Side-chain changes in a minibinder against the CheY-P phosphatase CheX

A phenylalanine set among methionines marks this site on CheX, a CheY-P phosphatase from Bacillaceae. All the structures and binding effects described here were computed, and none was measured.

Target sequence: MSPSENINQLIHRALDSFKTVIPLEMSFDSPQVHTEKLATIALGVLIELTGDIRGQLIIQGEKTAFQEIGESMFGMQLDGDMLHSFTGELGNMIAGTLSSSIAQSGIHMDITPPDVINEQEKEFHFLHRLHTPVLLKNQLQMQIIVELEEAS

Starting binder, 92 residues: SLKFLKERLGLKRHAEFVLKDLDEDFEKGEGPSEEAEEAAKKLKKIIKKFEKKYGDEDKVLKLAKKAIKIFDKEEPSDKAIEKIEKLRKELA

Co-folded model of the target and the binder:
Amino acid sequence: MSPSENINQLIHRALDSFKTVIPLEMSFDSPQVHTEKLATIALGVLIELTGDIRGQLIIQGEKTAFQEIGESMFGMQLDGDMLHSFTGELGNMIAGTLSSSIAQSGIHMDITPPDVINEQEKEFHFLHRLHTPVLLKNQLQMQIIVELEEAS
Amino acid sequence: SLKFLKERLGLKRHAEFVLKDLDEDFEKGEGPSEEAEEAAKKLKKIIKKFEKKYGDEDKVLKLAKKAIKIFDKEEPSDKAIEKIEKLRKELA
Repeated sequence: MSPSENINQLIHRALDSFKTVIPLEMSFDSPQVHTEKLATIALGVLIELTGDIRGQLIIQGEKTAFQEIGESMFGMQLDGDMLHSFTGELGNMIAGTLSSSIAQSGIHMDITPPDVINEQEKEFHFLHRLHTPVLLKNQLQMQIIVELEEAS
Repeated sequence: SLKFLKERLGLKRHAEFVLKDLDEDFEKGEGPSEEAEEAAKKLKKIIKKFEKKYGDEDKVLKLAKKAIKIFDKEEPSDKAIEKIEKLRKELA
């Protein structure tokens, strides 16, 4: 399978995993080539992908988007350290679901512990990047970004 | 499974909420507030459901049970606050 076919499969499976984990109404835009080299992330989680596929999964959005997800799952308002910890756990659940989904294609992929990003600049280094804008409850904006490391 | 992971995370978050509320109350030298009592009631229910489904060996379940023991048995004191804060760190 070509690199472009791999990244298209990856982002579509990542979208499915995101939808499976998060119990809210949502809509996705079509996956798009991500050309931005530097972005400020209000709140997000980065998970490295290793094994047969090497790259990164990034889930980012407004703080209020993550708060609404947590409230829908647990019936409580999360903030501060509890929101930060939840954001990491959410990323871990989505990445684990993605890893299981990818395994159905005969591809072995491991995930690393989540790295939570809070009001930080993120520099993008890999050449193969797609992103998908997500709209939760018709109002809360998020993005799903996948990157693949170029094979040497 | 995903259902297990979500339910375990819910158990963790409710245990953290009980301990946070209790910590705040005990720091004031007060017994559990109405908010802490309600949180503990929810957590007890979640513990019972989780244990029935998955058994009694999960680490998060054991920590949640410890939170309820502190809630039920401890009164405001420096030692009780120390137990709460230690358990919050273990749960985090």

The binder's first helix lay across that phenylalanine, Phe74, and the target's Met73, Met76 and Met93. Each candidate was made from, and compared with, the best design so far, called the reference.

With A92V, the binder was predicted to perform like the reference. Its terminal Ala92 had no steady target contact, and valine only grazed target Ser85. The mutation was not kept.

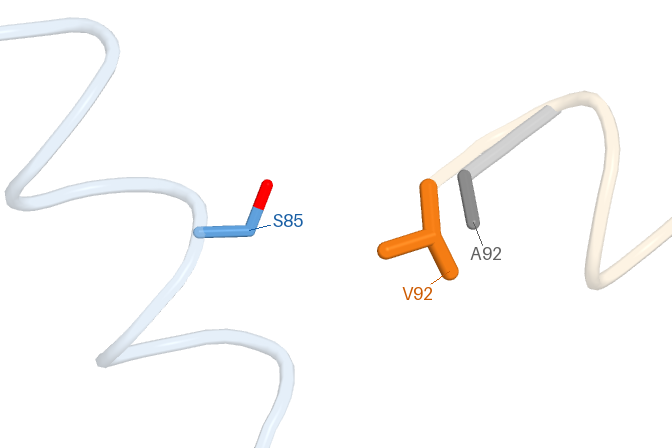
A92V near target Ser85, with the old side chain gray, the new one orange and the target blue. Only one of the repeated predictions is pictured each time, with dashes for its possible hydrogen bonds; the text follows the consensus of the predictions, so the two can differ.

For L5M, K6W, K12L and H14L together, the prediction was looser binding. In the reference, binder Lys6 hydrogen-bonded to the backbone of target Val21, and Lys12 formed a salt bridge with target Glu89. Losing those lysines may have mattered, but the candidate could not be placed reliably.

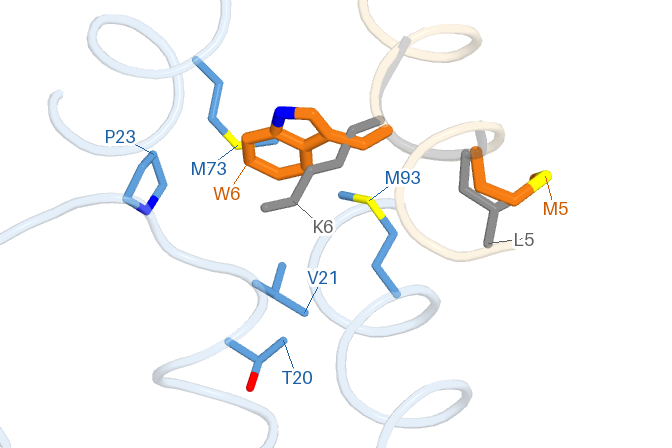
K6W and L5M overlaid on the earlier pose, near target Val21, Met73 and Met93.

L9I with H14I sharply lowered the predicted affinity. Binder Leu9 had sat among target Phe74, Phe86, Glu89 and Met93, and His14 against target Phe74 and Met76. Isoleucine branches close to the backbone and may have suited this helix poorly, though there was no dependable pose to check.

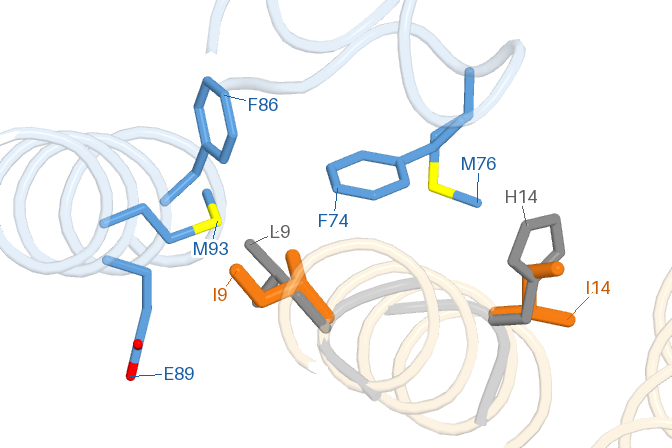
L9I and H14I overlaid on the earlier pose, near target Phe74, Met76 and Phe86.

K41E with A80G left the modelled complex about as stable as before. These positions, in binder helices 2 and 4, made no steady target contact before or after.

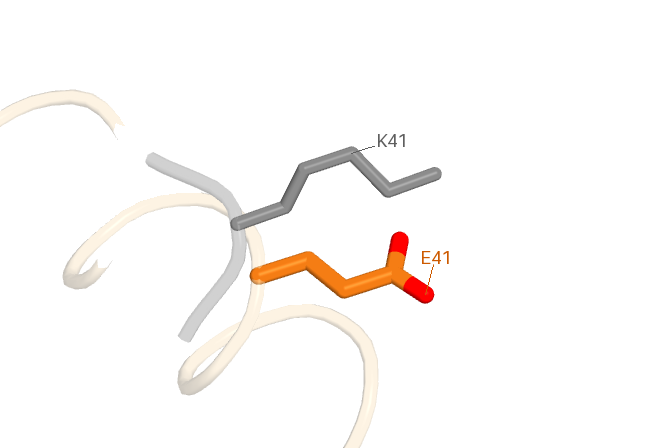
K41E, with no target residue close enough to draw.

Versus the reference, G10W was predicted to bind worse. Binder Gly10 just brushed target Phe74, so an indole may have lacked room, although the new pose was uncertain.

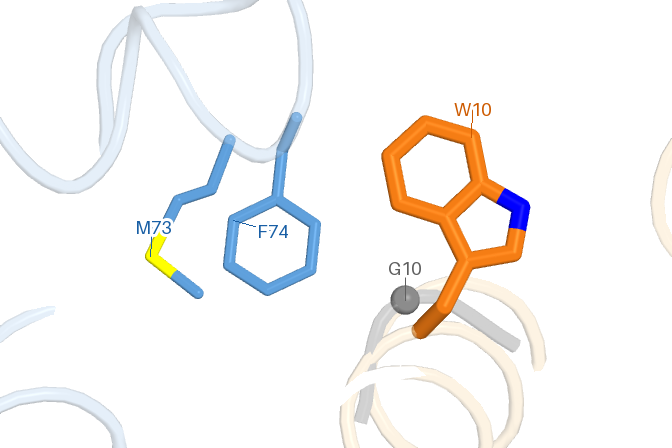
G10W near target Met73 and Phe74.

Set against the reference, R13T was superior in predicted binding and became the new reference. Binder Arg13 had touched target Phe74, Met76, Ser85 and Phe86, with a hydrogen bond to Ser85, while threonine touched only Met76. Lost contacts do not explain a gain, but holding a charge in this greasy patch may have been costly.

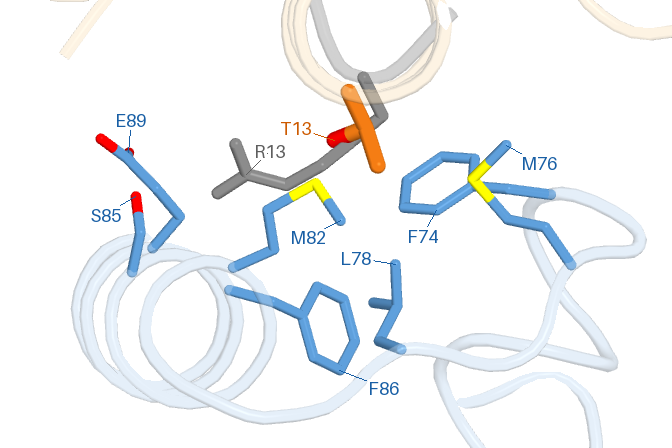
R13T among target Phe74, Met76, Ser85 and Phe86.

With L5I, K6E, T13S and H14F, the binder was predicted to fall far short of the reference, and no trustworthy pose emerged. Binder Lys6 and His14 had hydrogen-bonded to the target backbone at Val21 and Phe74. Neither glutamate nor phenylalanine normally donates a side-chain hydrogen bond, which offered one possible explanation.

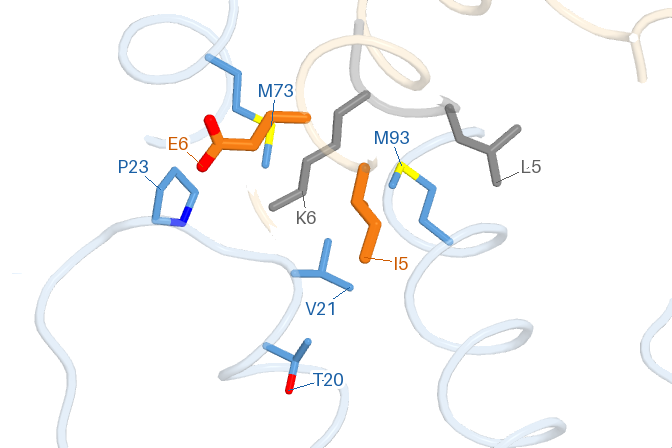
K6E and L5I near target Val21, Met73 and Met93.

For L2F with K6R, the prediction was much looser binding. Binder position 2 traded target Met93 for Thr20, while Arg6 kept target Met73 but lost Val21 and its backbone hydrogen bond. Preserving the positive charge was apparently not enough in this pair.

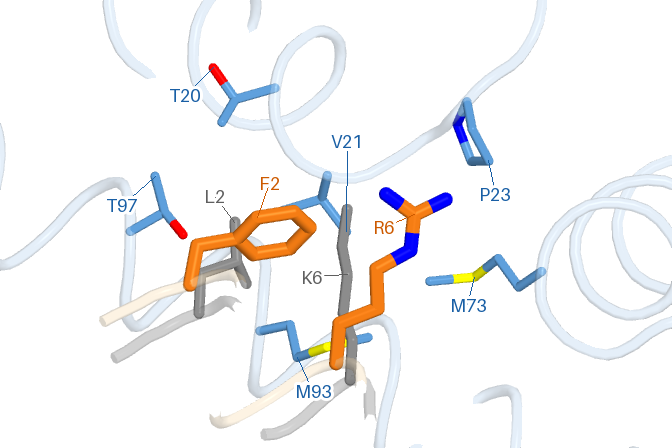
K6R and L2F near target Thr20, Val21, Met73 and Met93.

T13L with F17H raised the predicted affinity, and both were carried forward. Binder Leu13 reached target Phe74, Met76, Met82 and Phe86, whereas position 17 kept Met76 and gave up Met82. Filling the patch without a charge plausibly helped, but neither mutation was tried alone.

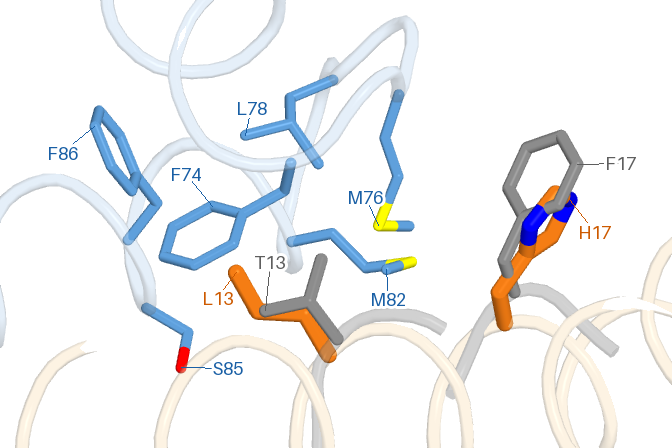
T13L and F17H among target Phe74, Met76, Met82 and Phe86.

Together, G10Y, L13R, E16V and K42R greatly destabilized the modelled complex, leaving no reliable pose. Bulk at binder position 10 and arginine at 13 had both been disfavored earlier, making them reasonable suspects.

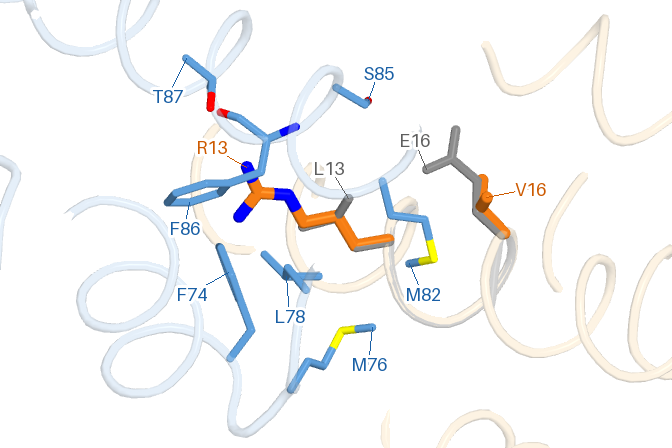
L13R and E16V overlaid on the earlier pose, near target Phe74, Met76 and Met82.

K42R alone was predicted to bind about as well as the reference and was not kept. It lost only a glancing contact between binder helix 2 and target Gly75, suggesting that the preceding loss came from the other mutations.

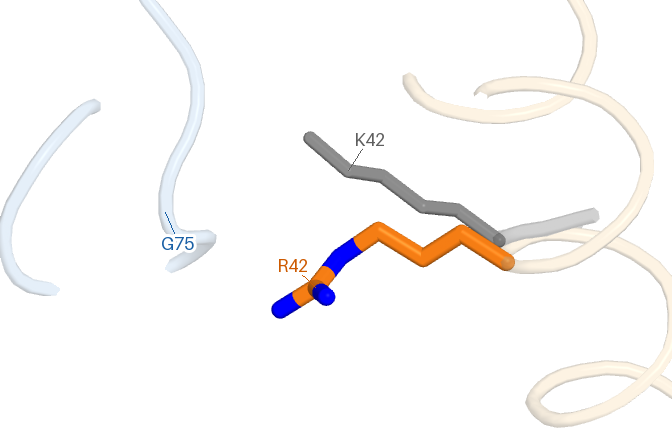
K42R near target Gly75.

The candidate with L13S, E16W, H17S and A92V was superior in predicted binding and became the reference. Binder Ser13 retained only target Met76, which Ser17 scarcely reached, and His14 stopped packing against target Phe74. In exchange, Trp16 lay against target Asp79 and Met82, Val92 met target Asp81, Met82 and Ser85, and Lys12 also gained Met82. Enclosing that methionine may have outweighed the losses. Since A92V alone had made little difference, any benefit from it probably depended on its surroundings.

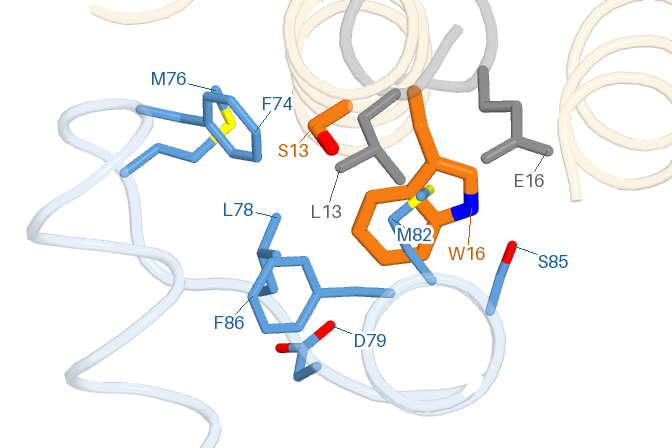
L13S and E16W near target Met76, Asp79 and Met82.

With L2F, K6M, L9W and W16H, the binder was predicted to underperform the reference badly. Met6 lacked the hydrogen bond to target Val21, and His16 lost target Asp79. Trp9 touched more target residues than leucine had, but the wider contact did not rescue the combination.

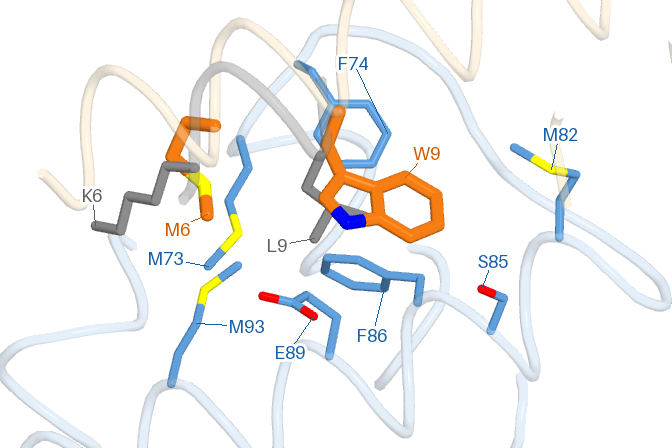
L9W and K6M near target Met73, Phe74, Phe86 and Met93.

For S13D, the prediction was far looser binding, with no dependable pose. Binder Ser13 had rested on target Met76. Aspartate probably paid heavily to shed water beside this nonpolar patch, consistent with arginine's poor showing there.

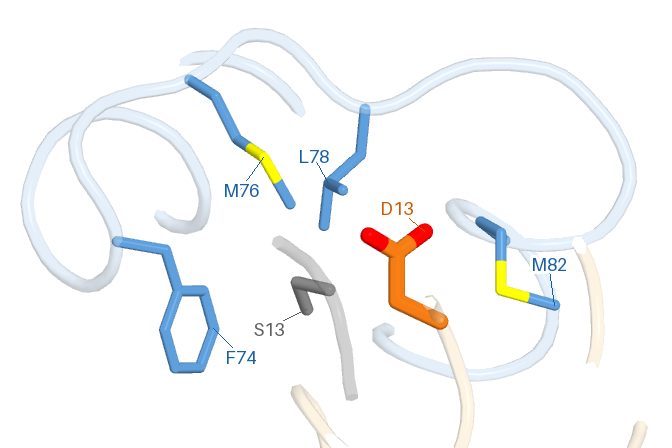
S13D near target Phe74, Met76, Leu78 and Met82.

L5I with V92R lowered the predicted affinity steeply. Binder Ile5 still met target Met93, but Arg92 only skimmed target Asp81 and Ser85, and both it and binder Lys12 lost target Met82. Uncovering that methionine may have been the cost.

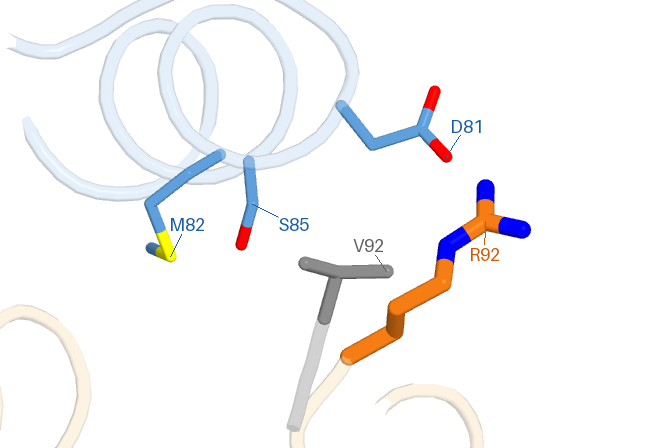
V92R near target Asp81, Met82 and Ser85.

Combining L5N, H14N, K20H and V92A strongly destabilized the modelled complex. Binder Asn14 lost the hydrogen bond to target Phe74, Ala92 kept only target Asp81, and Asn5 put a polar group against target Met93. Binder position 20 also lost a faint contact with target Asp79. The effects could not be separated.

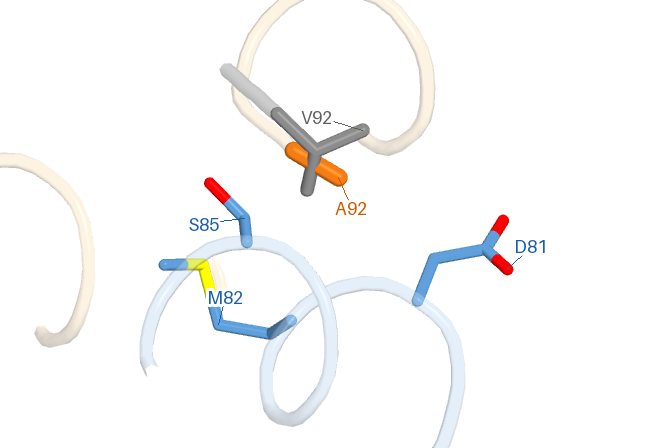
V92A near target Asp81, Met82 and Ser85.

Versus the reference, the candidate with G10M, S13W, W16Y and V92L was predicted to bind far worse. Binder Trp13 spread across the hydrophobic patch, but Leu9 lost target Phe86, Tyr16 lost target Asp79, and Lys12 and Leu92 lost target Met82. The added bulk may have displaced its neighbors.

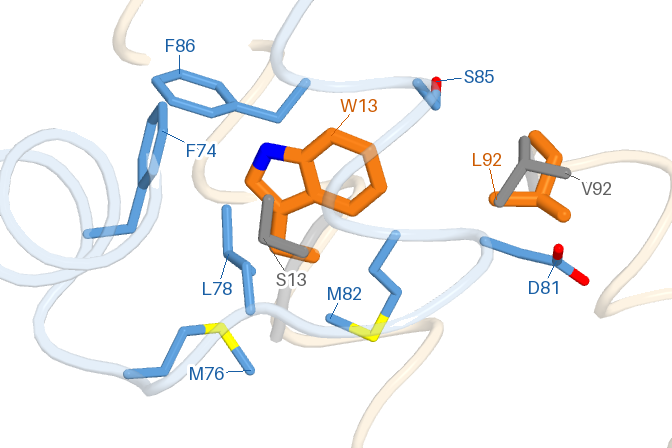
S13W and V92L near target Phe74, Met76, Asp81, Met82 and Phe86.

The best design overall differed from the start by R13S, E16W, F17S and A92V, and was predicted to bind far better than it.

Final binder: SLKFLKERLGLKSHAWSVLKDLDEDFEKGEGPSEEAEEAAKKLKKIIKKFEKKYGDEDKVLKLAKKAIKIFDKEEPSDKAIEKIEKLRKELV

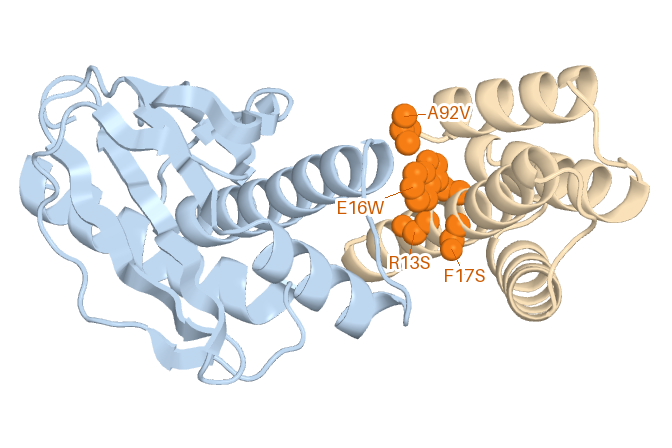
The final complex, with the target pale blue, the binder pale orange and side chains that differ from the start as orange spheres.

For this target, the predictions favored a helix with leucines at binder positions 2, 5 and 9, covering target Val21, Met93, Phe74 and Phe86. Alongside them, they favored Lys6 and His14, which hydrogen-bonded to the target backbone, and Trp16 and Val92, which joined Lys12 around target Met82. Most of these preferences came from combined mutations and remained tentative.

The clearest preference was for an uncharged side chain at binder position 13, where threonine, leucine and serine each appeared in an improved candidate. The predictions argued against a charge of either sign there, against bulk in place of Gly10, and against combinations that gave up the backbone hydrogen bonds or the packing around target Met82.